Side-chain edits in a minibinder against a LamB family porin

The target was a LamB porin family protein from Vibrionaceae.

Target sequence: MFTGILTQGLETGFNKTVFQYGTEGYSKAFGFYGDGSWYGAEAKDGASGYRVINWGVLGLGDKVELGHQLLYSVGEDMWNGSGKRESLSAVIRPMYKWDDNHKTILEAGYAVDKQFGKEDTYGKLTIAQAWSAGSSFWARPEIRLYASYLTGEQEIFKTDKFFDNKQSDDSFQFGVQAEAWW

Starting binder sequence: MKWFRALVRIEYPGSVVIEDFFQLMPDDATPEDTKAMIARIAARFSEPKPEEIEAEPVDVADLLQ

Computed backbone of the complex, before any changes:
């Protein structure tokens, strides 16, 4: 696999543009971005894929940081008859800093998968109250208390019980997250 | 619809997310259905290092009624 990264320093944040290319198992990973079902999956010889990512954090005044992520990925010839699978996702995450360690976070996400002339769609809206070990958007460890609304529609494989019908299907989740870097 | 409780660890190169949460699921959902959905959701909108290829959930704790 090849990864190329362009990093742009901004006055109040940063932006990265990322290009990735891979063959065999990486083709499936790119074609099925982020669903976990393709970990260790075998792909046919000559399978390929690529991914383009634009992501970063922007400061908006003294108290707000805005995270963004745009991702486009493709898997080709992953198995006989698979053709091309495309995935697009977009996420925004505004964060308000009450002080250095206490934040409210909103998140809105939308994703589309395309294969066989059909589309799957997914949406997410989240609110969280967060406690973190610093002022930065990236300060970790961080603990979040959150609630999410999830929606989607599957047409390609119809493998998810939430999104198993021909109409959008809605769900809710709430709980606690903890995140750490090392 | 029923509430399912999950305890999930999602590992990335250089980071980890631990979640203890309730998820609303169809009445006929199994733990495997819930695990698959959590894996799909985590990977789709999970963000610590988006250039990393995949996330792998490790545990689903309990189904709550």

All structures and outcomes here were inferred from computer predictions, and none was measured.

The first mutant was M37→F, in the binder's first helix, where methionine rested against target F162. It was a far better predicted binder than the start and became the current lead. The phenylalanine kept F162 and also reached target L150, although several binder contacts with target K161 disappeared. The broader ring probably covered this hydrophobic patch more fully.

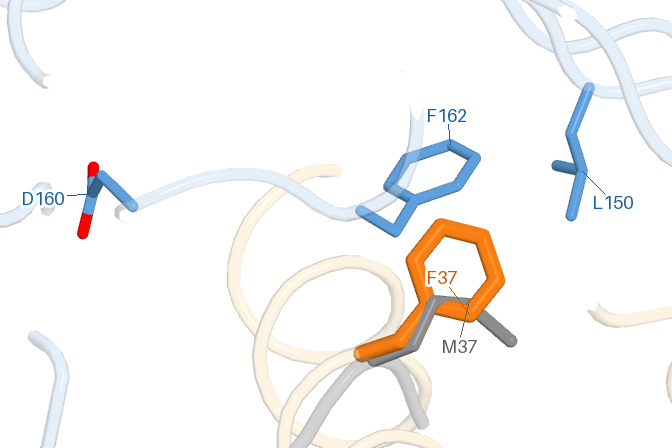
M37→F with the old side chain in gray, the new one in orange, and target L150, D160 and F162 in blue. Only one of the repeated predictions is pictured each time, with dashes for its possible hydrogen bonds; only those that persist from model to model count as bonds in the text.

F37→N replaced that ring against target L150 and F162 with a small amide. It scored below the current lead. Asparagine left both partners and only grazed target Q167, suggesting that a short polar group suited the patch poorly.

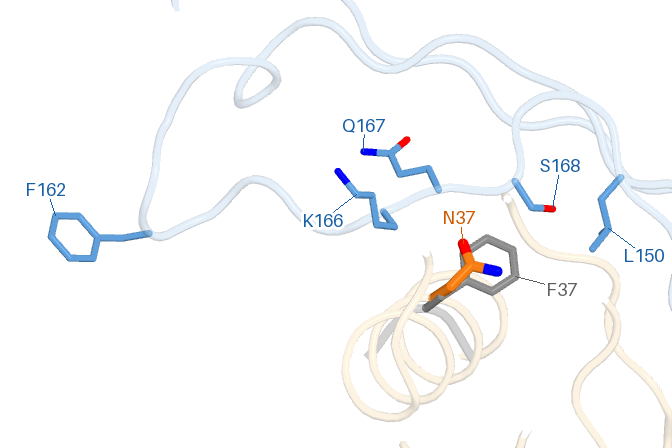
F37→N with target L150, F162, K166, Q167 and S168.

L24→T + V58→S changed a second-strand leucine, which lay against target F172 and made backbone hydrogen bonds to it and S171, and a loop valine with no lasting target contact. The pair was strongly disfavored by the calculation. Threonine kept those bonds and added more, but lost the packing on F172. Polar contacts may have been a poor trade for hydrophobic ones, though neither edit was tested alone.

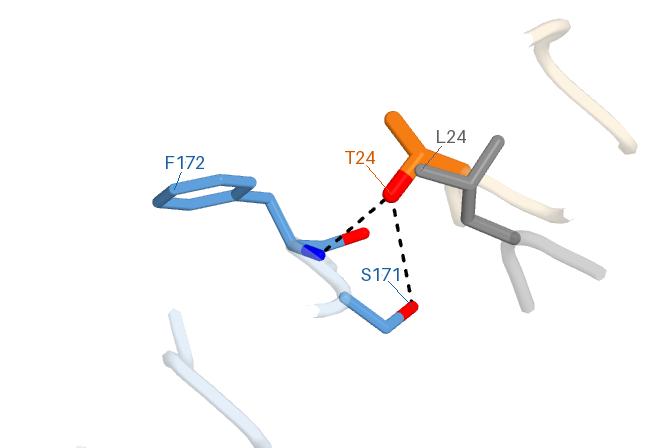
L24→T with target S171 and F172.

F22→M + M25→I altered the same strand, where F22 packed and paired backbones with target F174, and M25 brushed target F163. This mutant was a poorer predicted binder. M22 preserved both interactions and I25 settled against target F162, so the new contacts did not readily explain the drop.

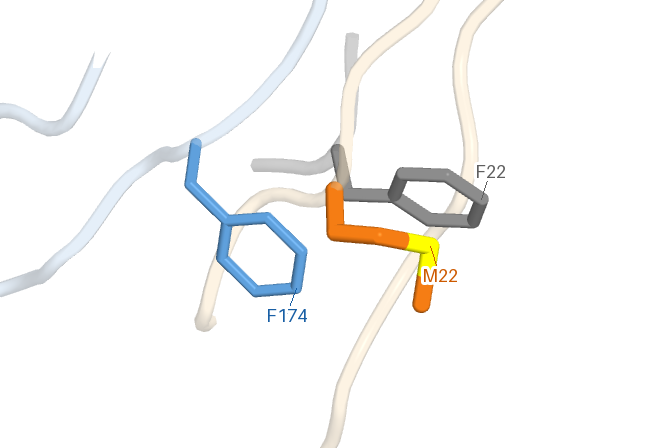
F22→M with target F174.

E56→W put a large aromatic group in the third strand, where glutamate had no regular target partner. The prediction was essentially unchanged. Tryptophan found no partner either, and the edit was not kept.

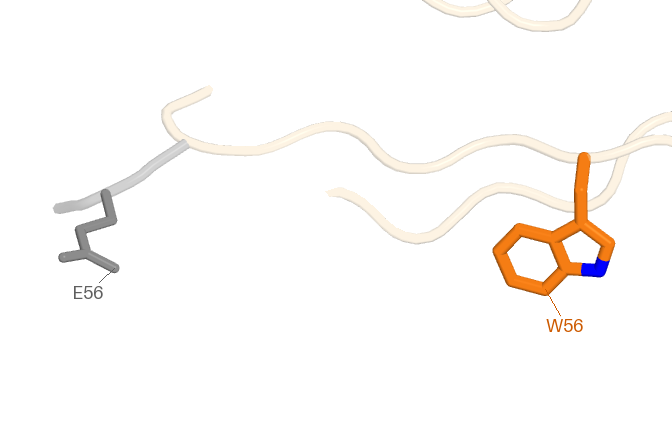
E56→W, with the old binder overlaid on the new pose and no target residue near enough to draw.

R44→L + V58→T combined an edit at the noncontacting loop valine with one in the first helix. R44 had touched target Y33, A111 and Y122, with a salt bridge to D113 and a backbone hydrogen bond to S89. The mutant scored far below the current lead. It could not be placed reliably on the target, so its contacts were unknown. Losing arginine's reach and charge was a plausible cause, but V58→T could have contributed.

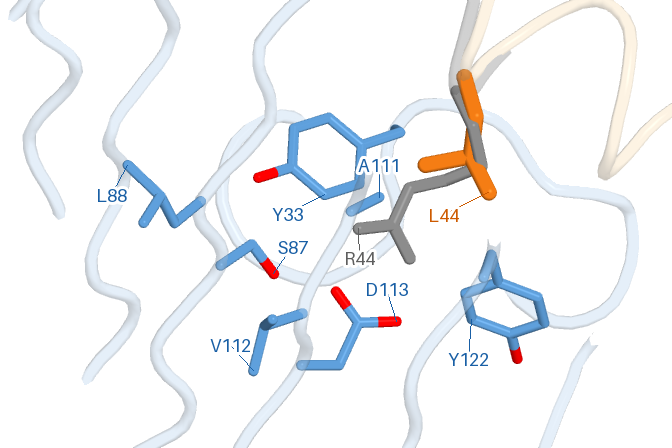
R44→L with target Y33, S87, L88, A111, V112, D113 and Y122.

P48→F replaced a loop proline that did not consistently touch the target. It was computed to be neutral and was left behind. The ring made no lasting contact, so its extra surface apparently went unused.

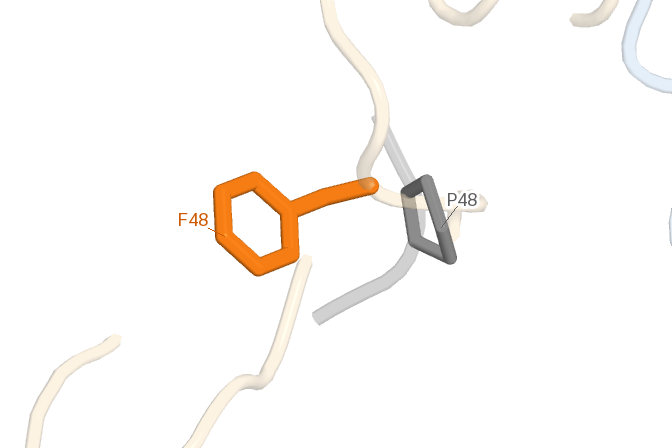
P48→F, with the old binder overlaid on the new pose and no target residue within drawing range.

F37→K exchanged the ring on target L150 and F162 for a flexible, charged chain. The result was a much poorer predicted binder. The binder shifted, and lysine instead met target Q167 and hydrogen-bonded to the backbone of D169, while binder I41 took up L150. As with asparagine, a polar group seemed unable to hold the helix on the hydrophobic patch the way phenylalanine had.

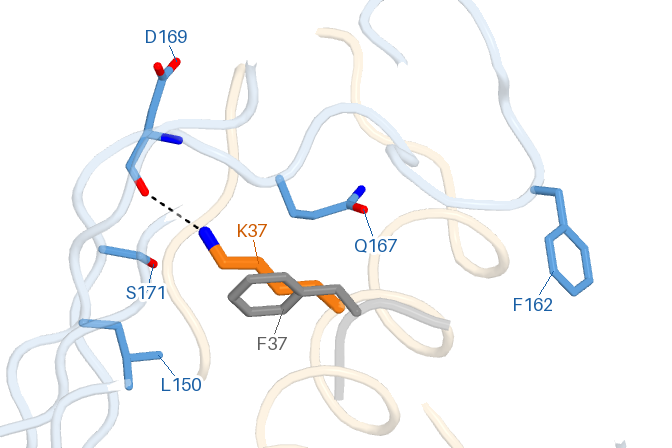
F37→K with target L150, F162, Q167, D169 and S171.

R40→Q + A43→L changed two first-helix residues, an arginine salt-bridged to target D160 and an alanine against target Y33. The pair scored about level with the current lead and was not adopted. Q40 only skimmed target D35, and L43 had no stable partner, suggesting that neither original contact was essential.

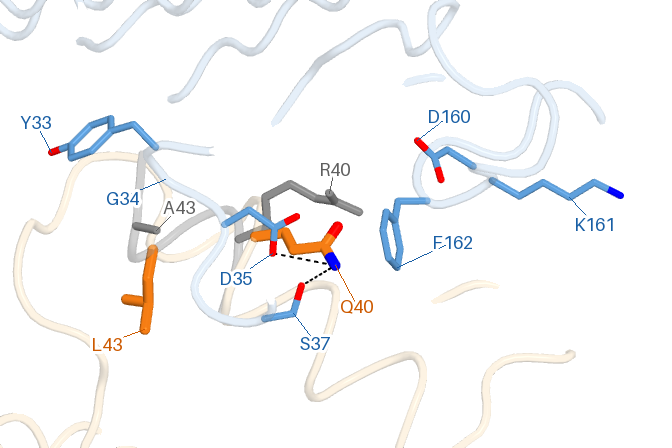
R40→Q + A43→L with target residues including Y33, D35 and D160.

K49→P put a rigid residue in a loop, replacing a lysine without a persistent target contact. The calculation showed no clear preference, and lysine stayed. Proline just brushed target W55, probably too lightly to matter.

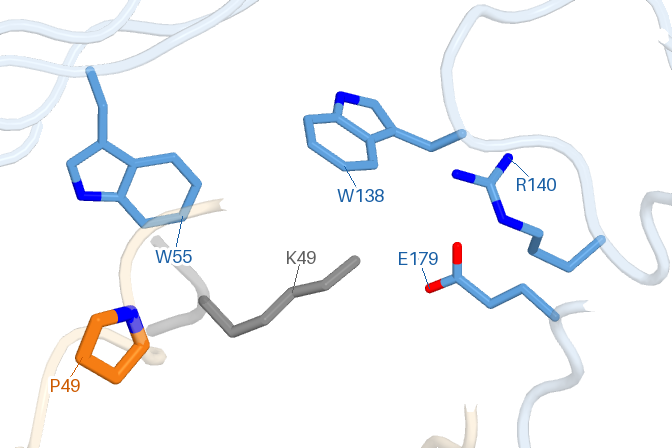
K49→P with target W55, W138, R140 and E179.

F21→L trimmed a second-strand side chain that leaned on target Y146 and Q173. It was a comparable predicted binder, so the current lead stood. Leucine kept Q173 and lost Y146, implying that the contact between the two rings brought little net benefit.

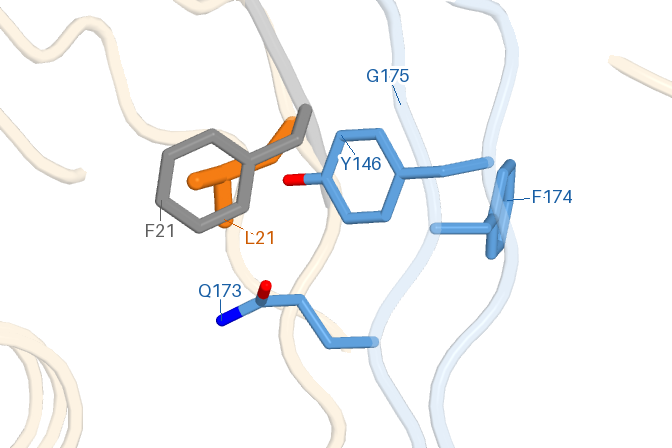
F21→L with target Y146, Q173, F174 and G175.

F22→V shrank the neighboring side chain, which lay against target F174. This too was computed to be neutral and was not retained. Valine, a good strand former, kept both the backbone pairing and the packing, so a ring appeared unnecessary here.

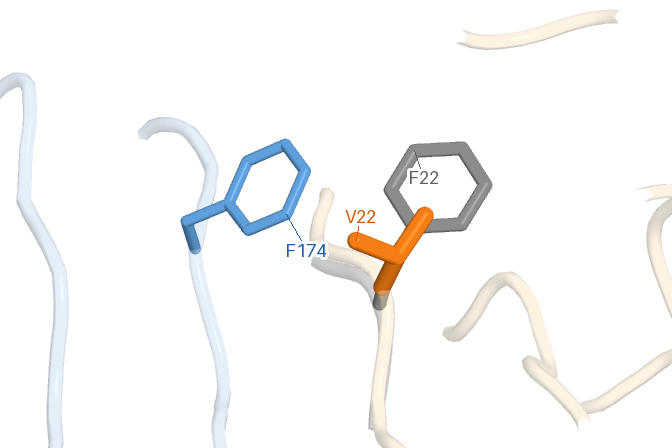
F22→V with target F174.

S46→G + V60→L changed a loop serine that grazed target Q69 and a second-helix valine with no consistent target contact. The pair was favored by the calculation and joined F37 in the current lead. Neither new residue gained a contact. Elsewhere, binder I41 reached target L150 and F163, and binder D33 formed a salt bridge with target K161, while binder A43 left target Y33. Glycine's flexibility may have let the first helix settle differently, but the two edits' contributions could not be separated.

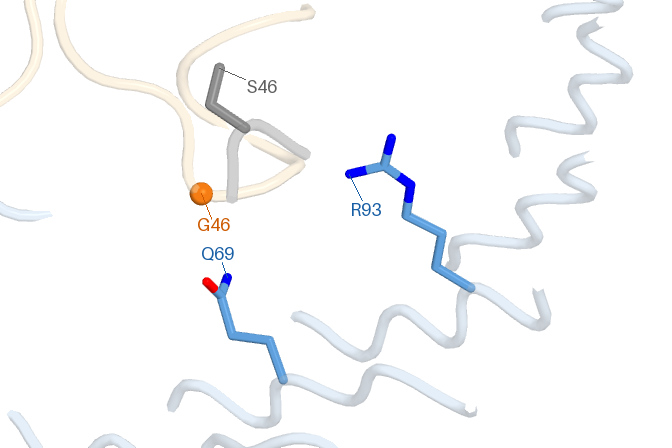
S46→G with target Q69 and R93.

L24→P replaced the strand leucine whose backbone hydrogen-bonded to target S171 and F172. It was computed to be unfavorable against the current lead. Proline touched F172, but the bonds were gone, as were several other contacts. Proline has no backbone amide hydrogen and fits strands poorly, which likely frayed the pairing.

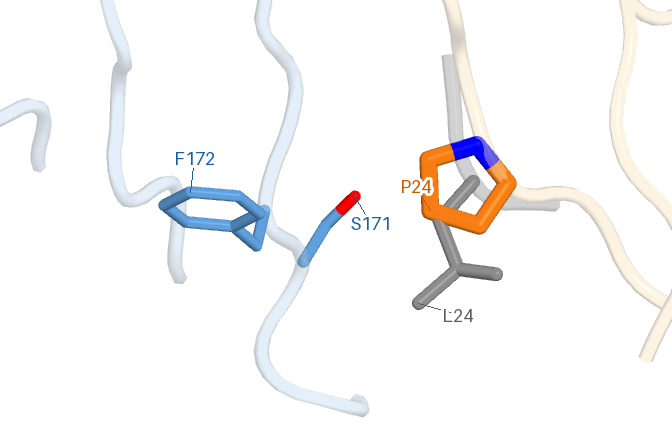
L24→P with target S171 and F172.

F21→A cut the side chain against target Y146 and Q173 down to a methyl group. It scored above the current lead and was carried forward. Alanine still touched Q173, while binder E19 now lay against Y146 and hydrogen-bonded to it. Alanine may have made room for the glutamate in a way that the bulkier leucine had not. That bond had also appeared in two disfavored mutants, however, so it was no guarantee of improvement.

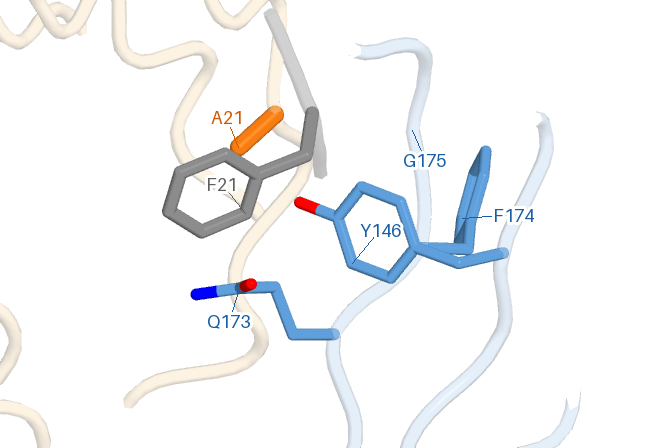
F21→A with target Y146, Q173, F174 and G175.

The best design overall carried F21→A + M37→F + S46→G + V60→L. It was a far better predicted binder than the start, with a confidently modelled interface in which binder L60 now reached target F174.

Final binder sequence: MKWFRALVRIEYPGSVVIEDAFQLMPDDATPEDTKAFIARIAARFGEPKPEEIEAEPVDLADLLQ

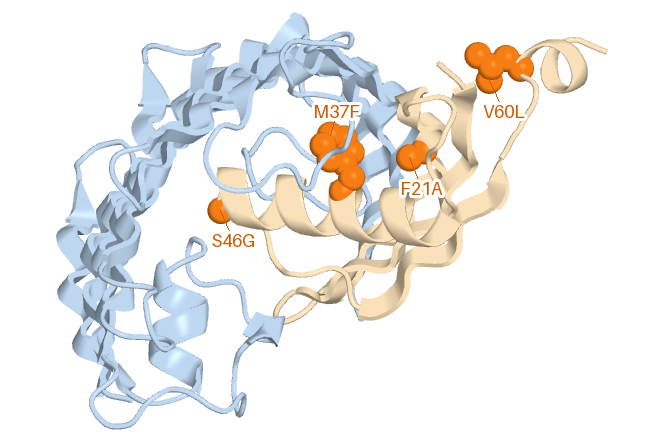
The final complex, with the target in pale blue, the binder in pale orange, and side chains that differ from the start as orange spheres.

Against this target, the predictions favored a binder whose residues 14 to 24 paired backbones with the target stretch from W182 to F172. Along that strand, they preferred leucine at 24 and a small alanine at 21, beside an E19 that hydrogen-bonded to target Y146 and Q177. Position 22 accepted either phenylalanine or valine.

In the binder's first helix, the clearest preference was for phenylalanine at 37, covering target L150 and F162. The best design also kept the long, charged R44 against target Y33, Y122 and D160, and the untested F45 over a patch around target A111 and Y122. Binder G46 and L60 were favored as a pair.

The predictions argued against polar or charged residues at binder position 37 and proline at 24, as well as the combinations L24→T + V58→S, F22→M + M25→I and R44→L + V58→T. Adding aromatic bulk at 48 or 56, where it found no target partner, brought no predicted gain.